# Side-chain substitutions in an antibody Fv against an Fe2OG dioxygenase domain

The target is an Fe2OG dioxygenase domain-containing protein from Verrucomicrobiota.

Target sequence: MEELLEGMDRHGWATMPGCVGDEDSRRLRRECQDACDLGAFHQAGVGRGDGTAVRAEIRSDRVLWLQPGEEAVEQAIYLAKLELVRLALNRRFFLGLFDFEGHFAIYPEGGFYKPHLDRHSGTTARVVTVILYLNPDWQAGDGGELKLWTNSGEQSGDFELIEPRMGTIVCFMAGEFWHEVLPATKERMSITGWFRQR

Starting Fv (VH and VL, each numbered sequentially): VH: QVQLQQSDAELVKPGASVKISCKASGYDFVDDLMHWAKQKPEQGLEWIGYIYPRIGKTKYNEKFKGKATLTADKSSSTAYMQLNSLTSEDSAVYFCKRIKDDHWGQGTTLTVSS VL: DIQMTQSPASLSVSVGETVTITCRASENINGNLAWYQQKQGKSPQLLVYAASNLEDGVPSRFSGSGSGTQYSLKINSLQSEDFGSYYCQHYLKSPFTFGGGTRLEIK

Co-folded model of the target and the binder:
């Protein structure tokens, strides 16, 4: 918790390897995989509301939106952890974070997401992006890195490459940091979501 | 603005090797996979494999393991495919393609003739 | 490996007709399917991705459909520029196999 708050204070972004333990992460991954096998996932879109469209040339993941109150125990445990994060961010930074929306995301082999900001004209309520990675045994060289440009508002210059290793949480200000998912060389799973303001 | 420029057609003898190039421009070469495909005359497309240039990691269709070797030169933004021990079955048009956008190279015709 | 069975192998049709091309995957590919058009002597061009989404600039007379293992490309009111070859390809996991192709010829 304190490492996350310190990174958010210093840079507006933070990474927390091993933030969710292996057992909980594997149970979430199994839930994600089971839902995918049952056909519950949809191709991800870009935009919002009636302007949402599937653009595989922009992103190629499939998603399943989390439904509060119908989640499995592991999902509920993760959401409870996120509630603590929301309260801590509000207390430290006065962000007015009201709720959380999120989804499982699965990128197939070769899957990617071109550079974007998470807060745009169709998603102006998104303040903080929070990602949990669910990929065991991810090696250097497997691709699928989150490329996060660390100069606020710029899609150029300095960047971090963050491997999508199981149990890692990444947080960043949704309106400030351009980012992309580089092509993965194997299936890549995550829970991606946003703390929102009213 | 994205371009994939492949090397010229090749006429080679059986048993030789050839190295086909694919020079990329208009995007960050190390941030995308480069795929290769084979197309024999009047036949379908076959997926050969890909390379991730940032790290040199490759994946091959099992059919082409030992036949094809994929490499990349990050400094020149160029991907290469070497084909070994050529036979008439290797005569085809070979394409490179990036995954993020629907951009294909123009194709390189390889003719293996005795 | 996932096998893609495309049919028919060829069609001879007239301008204005409606054409349907099918692809069957040997296992569930979860809508990870693309359709390509290829004119003679040219590189393939993407028509449809994610089974049913038209690539920008593709005429609305083209449509893709299907799920699981069964997929189709439909061309309504065929135009003279639509003649050529068509390929499906799955992109779920490597190898990213293509269907055998369909040659669409003017009658």
């Amino acid at each position: 918790m304190e490492e996350l708050l310190e990174g958010m204070d210093r840079h507006g972004w933070a990474t927390m390897p091993g933030c969710v333990g292996d057992e909980d992460s594997r149970r979430l991954r199994r839930e994600c995989q089971d839902a995918c096998d049952l056909g519950a996932f949809h191709q991800a879109g870009v935009g919002r509301g009636d302007g949402t469209a599937v653009r595989a040339e922009i992103r190629s993941d499939r998603v399943l939106w989390l439904q509060p109150g119908e989640e499995a125990v592991e999902q509920a445990i993760y959401l409870a952890k996120l509630e603590l994060v929301r309260l801590a961010l509000n207390r430290r930074f006065f962000l007015g974070l009201f709720d959380f929306e999120g989804h499982f995301a699965i990128y197939p082999e070769g899957g990617f997401y071109k550079p974007h900001l998470d807060r745009h004209s169709g998603t102006t309520a998104r303040v903080v992006t929070v990602i949990l990675y669910l990929n065991p045994d991810w090696q250097a060289g497997d691709g699928g890195e989150l490329k996060l440009w660390t100069n606020s508002g710029e899609q150029s210059g300095d960047f971090e490459l963050i491997e999508p290793r199981m149990g890692t949480i990444v947080c960043f200000m949704a309106g400030e940091f351009w980012h992309e998912v580089l092509p993965a060389t194997k299936e890549r799973m995550s829970i991606t979501g946003w703390f929102r303001q009213r | 603005q994205v371009q994939l420029q492949q090397s010229d057609a090749e006429l080679v003898k059986p048993g030789a090797s050839v190295k086909i190039s694919c020079k990329a421009s208009g995007y960050d070469f190390v941030d995308d996979l480069m795929h290769w495909a084979k197309q024999k005359p009047e036949q379908g497309l076959e997926w050969i494999g890909y390379i991730y240039p940032r790290i040199g990691k490759t994946k091959y269709n099992e059919k082409f393991k030992g036949k094809a070797t994929l490499t990349a030169d990050k400094s020149s933004s160029t991907a290469y495919m070497q084909l070994n021990s050529l036979t008439s079955e290797d005569s085809a048009v070979y394409f490179c393609k990036r995954i993020k956008d629907d951009h294909w190279g123009q194709g390189t015709t390889l003719t293996v003739s005795s | 490996d996932i096998q893609m069975t495309q049919s028919p192998a060829s069609l001879s049709v007239s301008v204005g007709e409606t054409v349907t091309i099918t692809c069957r995957a040997s296992e569930n590919i979860n809508g990870n399917l693309a359709w390509y058009q290829q004119k003679q002597g040219k590189s393939p061009q993407l028509l449809v991705y994610a089974a049913s989404n038209l690539e920008d600039g593709v005429p609305s007379r083209f449509s893709g459909s299907g799920s699981g293992t069964q997929y189709s490309l439909k061309i309504n009111s065929l135009q003279s520029e639509d003649f050529g070859s068509y390929y499906c390809q799955h992109y779920l996991k490597s190898p990213f196999t293509f269907g055998g192709g369909t040659r669409l010829e003017i009658k």

All structures and outcomes described here come from model predictions, and none from experiment.

Round 1. The variant carrying VH Y50S, VH K59S and VL L92P scores far below the starting design, which remains the incumbent. In CDR-H2, VH Y50 hydrogen-bonds to target E109 and VH K59 forms a salt bridge with it, and both also bond to the backbone of target T185. Serine is probably too short for either role, and proline may distort CDR-L3. The variant cannot be placed reliably on the target.

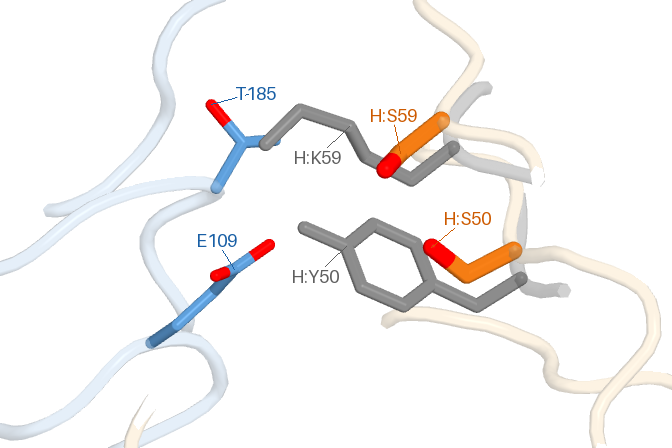
VH Y50S and VH K59S near target E109 and T185, with old side chains gray, new ones orange and target residues blue. Only one of the repeated predictions is pictured each time, with dashes for its possible hydrogen bonds; the text counts only contacts that most of the models share.

Round 2. VH K100W, VL L92K and VL S94K together bring a large predicted loss. In CDR-H3, VH K100 lies against target F112 and P183 and pairs with target E180, while VL S94 in CDR-L3 hydrogen-bonds to target E109. Tryptophan removes a charge and adds bulk, and lysine replaces a short hydroxyl side chain. No dependable pose emerges to show which change matters.

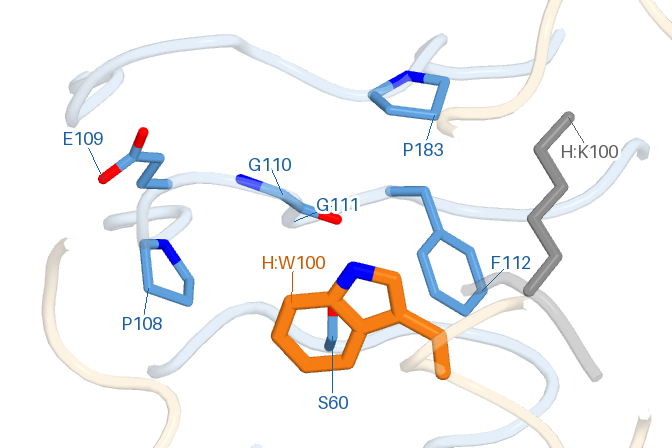
VH K100W, laid onto the earlier pose, near target P108, E109, F112 and P183.

Round 3. With VH I55H and VL K93H, the design ranks higher, and both substitutions enter the incumbent. VH H55 in CDR-H2 keeps the isoleucine's contact with target G141 and adds a hydrogen bond to target E145. VL position 93 only grazes target E109 with either residue. An imidazole that both packs and donates to a carboxylate is the likelier explanation, although neither substitution is tested alone.

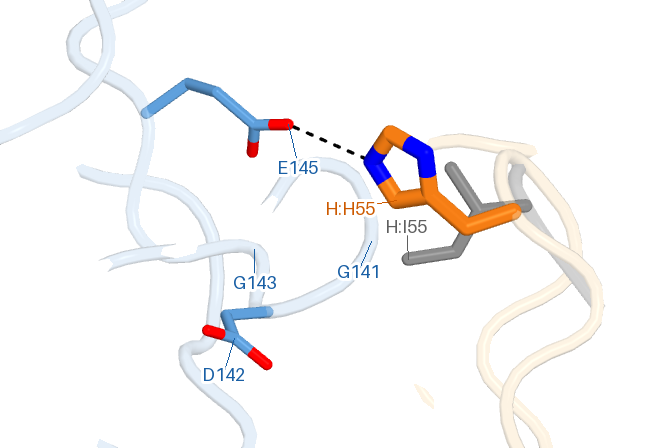
VH I55H beside target G141, D142, G143 and E145.

Round 4. Combining VH D28I, VH K100L and VL A50Q yields a predicted gain, and all three are kept. The VH substitutions give up salt bridges to target K147 and E180, respectively. VH L100 still rests on target F112, a suitable partner for leucine, and its backbone bonds to target R55. In CDR-L2, VL Q50 reaches farther than alanine, lying against target Q43 and hydrogen-bonding to the backbone of target R59. The credit cannot be divided, but the lost salt bridges appear dispensable in this combination.

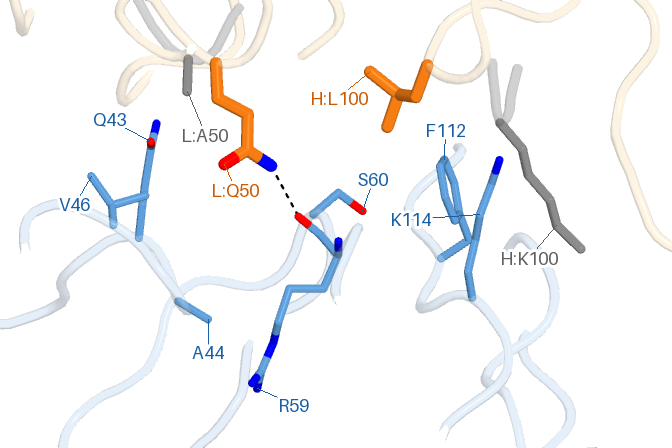
VH K100L and VL A50Q with target Q43, R59, F112 and K114.

Round 5. VH K57N, VL N30Q and VL F96R rank much lower than the incumbent. VH K57 forms a salt bridge with target D142 and bonds to target T185, whereas the shorter, neutral asparagine turns to target G141. VL Q30 loses the contact with target R62. VL R96 bonds to the backbone of target E109 but forms no salt bridge. The new hydrogen bonds apparently do not repay the lost charge pairing and packing.

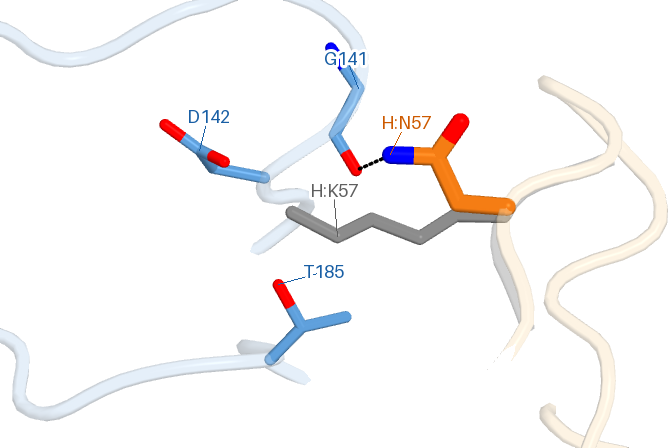
VH K57N near target G141, D142 and T185.

Round 6. A large predicted loss follows from VH Y50S with VL L92R, and the pose becomes uncertain. VL L92 only brushes target P108 and E109, while VH Y50 supplies both a ring and a hydroxyl to target E109. VH K59 is intact this time, so suspicion falls on the missing tyrosine, though the arginine may contribute.

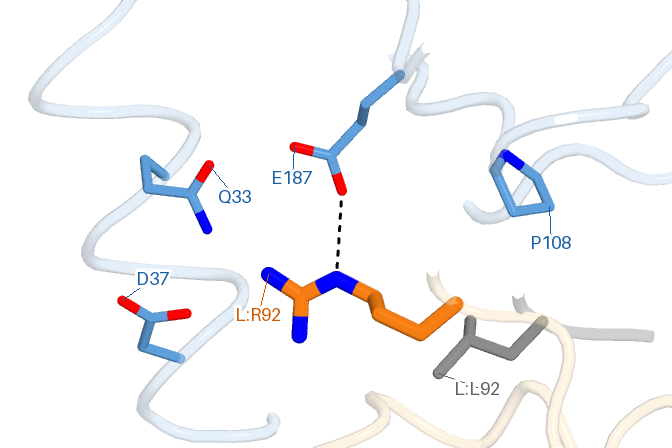
VL L92R with target Q33, D37, P108 and E187.

Round 7. The combination of VH L33V, VH Y52D and VL L92Y scores well below the incumbent and yields no trustworthy pose. VH L33 and VH Y52 both lie against target P183, and the tyrosine also covers target G143 and bonds to target E145. Valine shortens the hydrophobic reach, while aspartate would bring negative charge toward a glutamate. Either could plausibly disturb this patch.

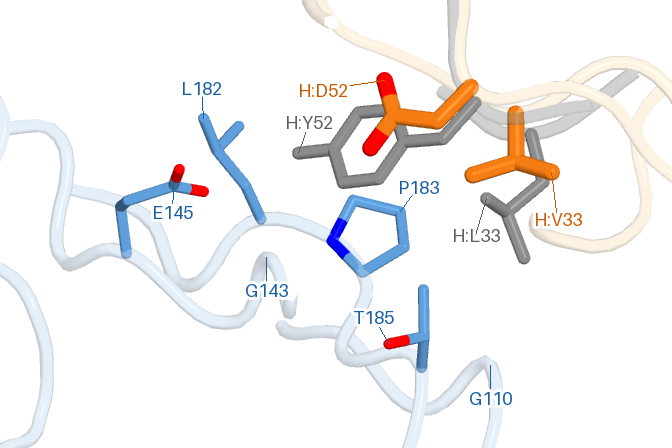
VH Y52D and VH L33V, laid onto the earlier pose, near target G143, E145, P183 and T185.

Round 8. With VH D31N and VH L100F, the design ranks far lower and its placement is unresolved. VH D31 in CDR-H1 sits near the like-charged target E180 but forms a salt bridge with target K147, so neutralizing it would remove attraction along with repulsion. Phenylalanine may also crowd target F112, as tryptophan might have in round 2. Neither aromatic is tried alone.

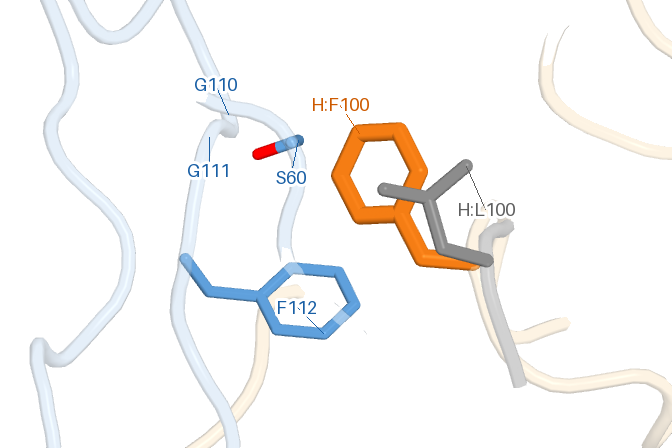
VH L100F, laid onto the earlier pose, near target S60, G110, G111 and F112.

Round 9. VL S94K alone produces a large predicted loss, again without a reliable pose. The serine hydrogen-bonds to target E109 through both backbone and side chain. Although lysine complements glutamate in charge, this site seems to need a compact donor, perhaps because VH K59 already pairs with the carboxylate. This substitution could by itself account for round 2.

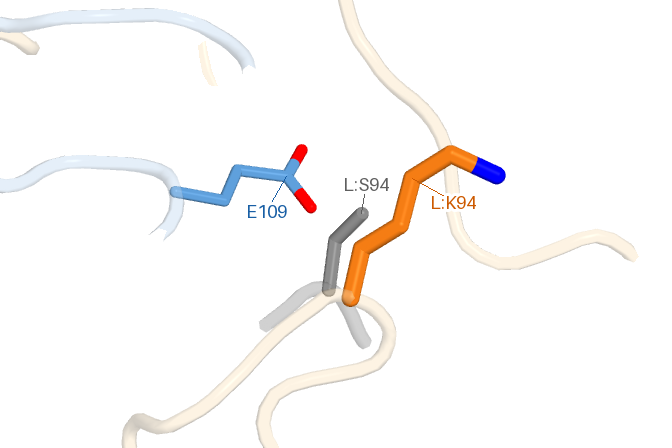
VL S94K beside target E109.

Round 10. VH D32E with VH Y50H scores far below the incumbent, leaving the pose in doubt. VH D32 scarcely meets target P183, whereas VH Y50 lies against target E109 and T185. Histidine retains a ring but cannot put a donor as far out as the tyrosine hydroxyl, which may cost the bond to target E109. An effect of the longer glutamate on CDR-H1 cannot be excluded.

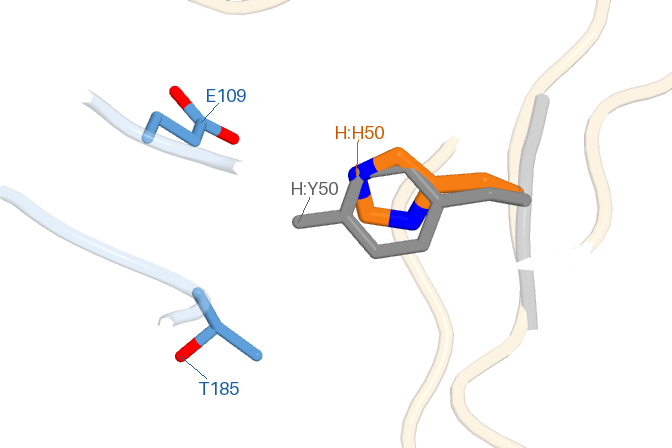
VH Y50H near target E109 and T185.

Round 11. The variant bearing VH D31F, VL Y49M and VL F96Y ranks lower, and it docks differently. VH F31 cannot pair with target K147 and instead meets the hydrophobic target residues L95, V127 and M173. VL Y96 leaves target E109 for the backbone of target G153, while VL M49, in the framework, remains peripheral. These contacts belong to another pose, so they say little about fit at the original site.

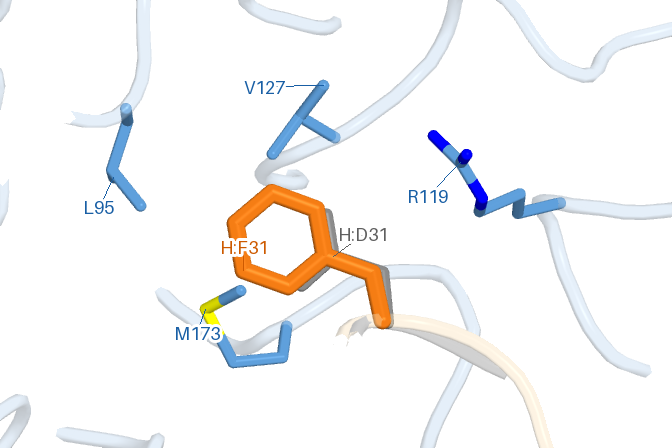
VH D31F near target L95, R119, V127 and M173, with the old binder laid onto the new pose.

Round 12. VH Y50G, VH K57R and VL N30Y give a large predicted loss. The pose changes, and none of the new residues holds a consistent contact with the target. Glycine removes the ring that serves target E109 and T185, while arginine keeps the charge but not the salt bridge to target D142. Every variant lacking VH Y50 has fared badly, though always alongside other substitutions.

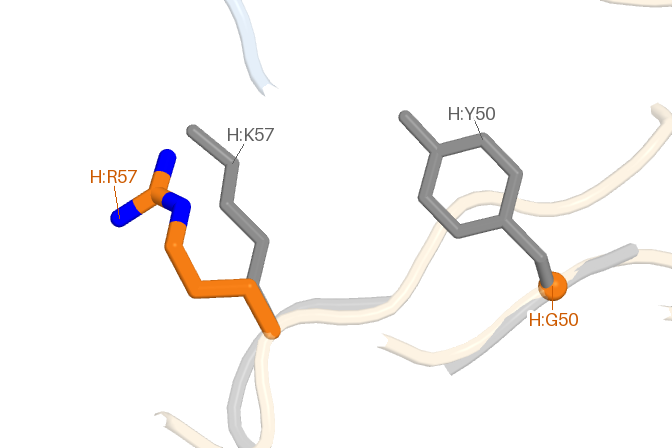
VH K57R and VH Y50G, with the old binder laid onto the new pose and no target residue close enough to draw.

Round 13. Together, VL G31D, VL Q50A and VL E55A score much below the incumbent. Returning to alanine at VL position 50 forfeits the contacts with target Q43 and R59, and VL D31 finds no lasting partner. VL E55 has been pairing with target R55, a role that passes to VL D56. That exchange apparently does not offset the other changes in the CDR-L1 and CDR-L2 loops.

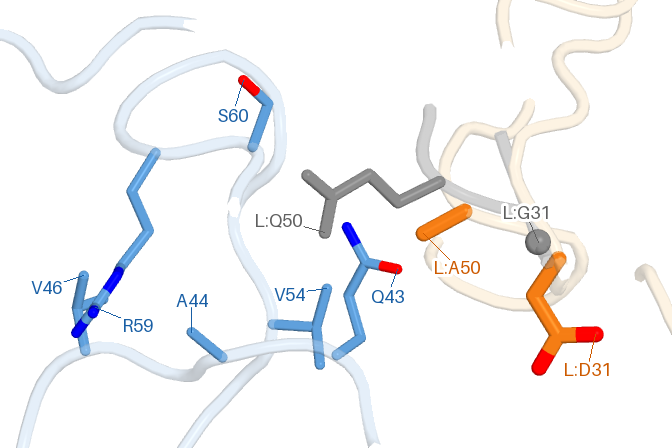
VL Q50A and VL G31D near target Q43, V54, R59 and S60.

Round 14. VL D56Q ranks about level with the incumbent and is not adopted. The aspartate, in CDR-L2, only skims target R55, and the glutamine makes no persistent contact. Charge at this peripheral position seems to matter little.

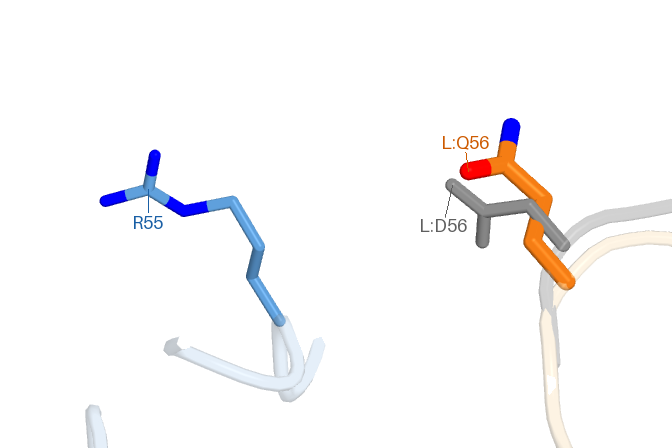
VL D56Q near target R55.

Round 15. The single substitution VL N32Y scores above the incumbent and is carried forward. The asparagine in CDR-L1 hardly reaches target S60 and P108. Tyrosine lies against target R62 and P108 and hydrogen-bonds to the backbone of target S60. Across the interface, VH Y52 and VH H55 gain bonds to the backbones of target P183 and A140, respectively. The predicted gain belongs to this substitution, probably because the ring fills unused space while the hydroxyl finds a partner.

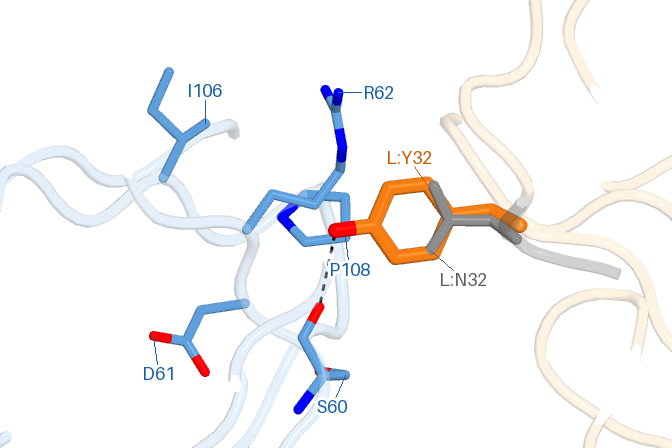
VL N32Y among target S60, D61, R62, I106 and P108.

Round 16. VH H55I, VL Y32N and VL L92K rank far lower than the incumbent. VH I55 still touches target G141 but cannot make the histidine's bonds to target A140 and E145. VL N32 gives up the tyrosine's hold on target S60 and R62, and VL K92 makes no salt bridge with nearby target E109. VH Y50 also loses its packing. The result is consistent with rounds 3 and 15, although the lysine may share the blame.

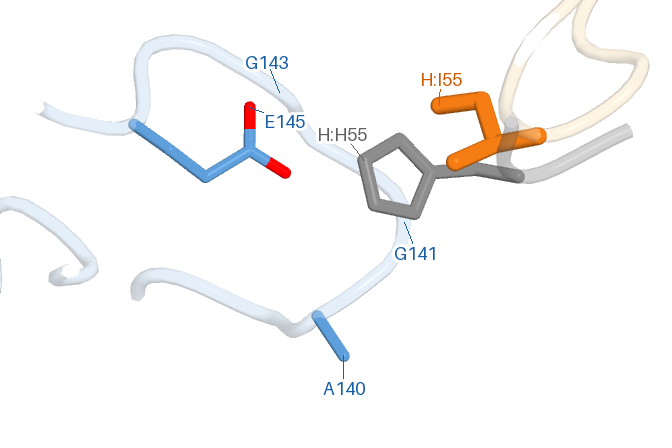
VH H55I beside target A140, G141, G143 and E145.

The best design is that of round 15. It carries VH D28I, I55H and K100L with VL N32Y, A50Q and K93H, ranks far above the start, and has a confidently predicted interface.

Final Fv: VH: QVQLQQSDAELVKPGASVKISCKASGYIFVDDLMHWAKQKPEQGLEWIGYIYPRHGKTKYNEKFKGKATLTADKSSSTAYMQLNSLTSEDSAVYFCKRILDDHWGQGTTLTVSS VL: DIQMTQSPASLSVSVGETVTITCRASENINGYLAWYQQKQGKSPQLLVYQASNLEDGVPSRFSGSGSGTQYSLKINSLQSEDFGSYYCQHYLHSPFTFGGGTRLEIK

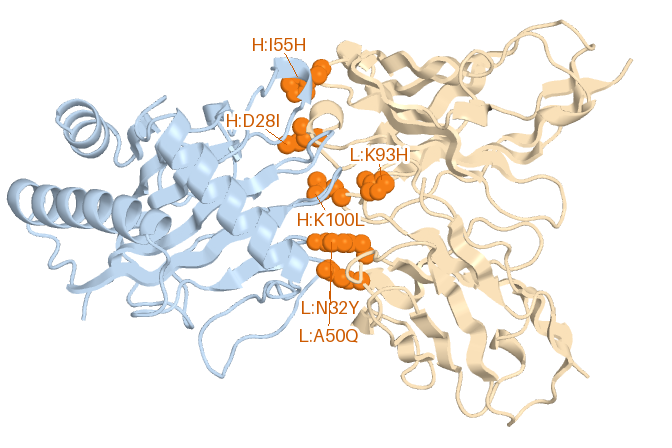
The final complex, with the target pale blue, the binder pale orange and side chains that differ from the start shown as orange spheres.

The predictions favor a binder built around target loop residue E109, with tyrosine at VH 50, lysine at VH 59, a small serine at VL 94 and phenylalanine at VL 96. Around this center, they favor matched charges: VH K57 with target D142, VH D31 with target K147, and VH D101 with target K114. Target P183 suits the nonpolar surfaces of VH L33 and VH Y52, and target F112 suits a moderate aliphatic side chain at VH 100.

Side chains that can both pack and hydrogen-bond feature in each predicted gain: histidine at VH 55 by target G141 and E145, glutamine at VL 50 by target Q43, and, most clearly, tyrosine at VL 32 against target S60, R62 and P108.

The clearest substitution to avoid is lysine at VL 94. On the weaker evidence of combined substitutions, the predictions also disfavor shrinking VH Y50, placing an acid at VH 52 or an aromatic at VH 100, neutralizing VH D31 or VH K57, and replacing VL L92.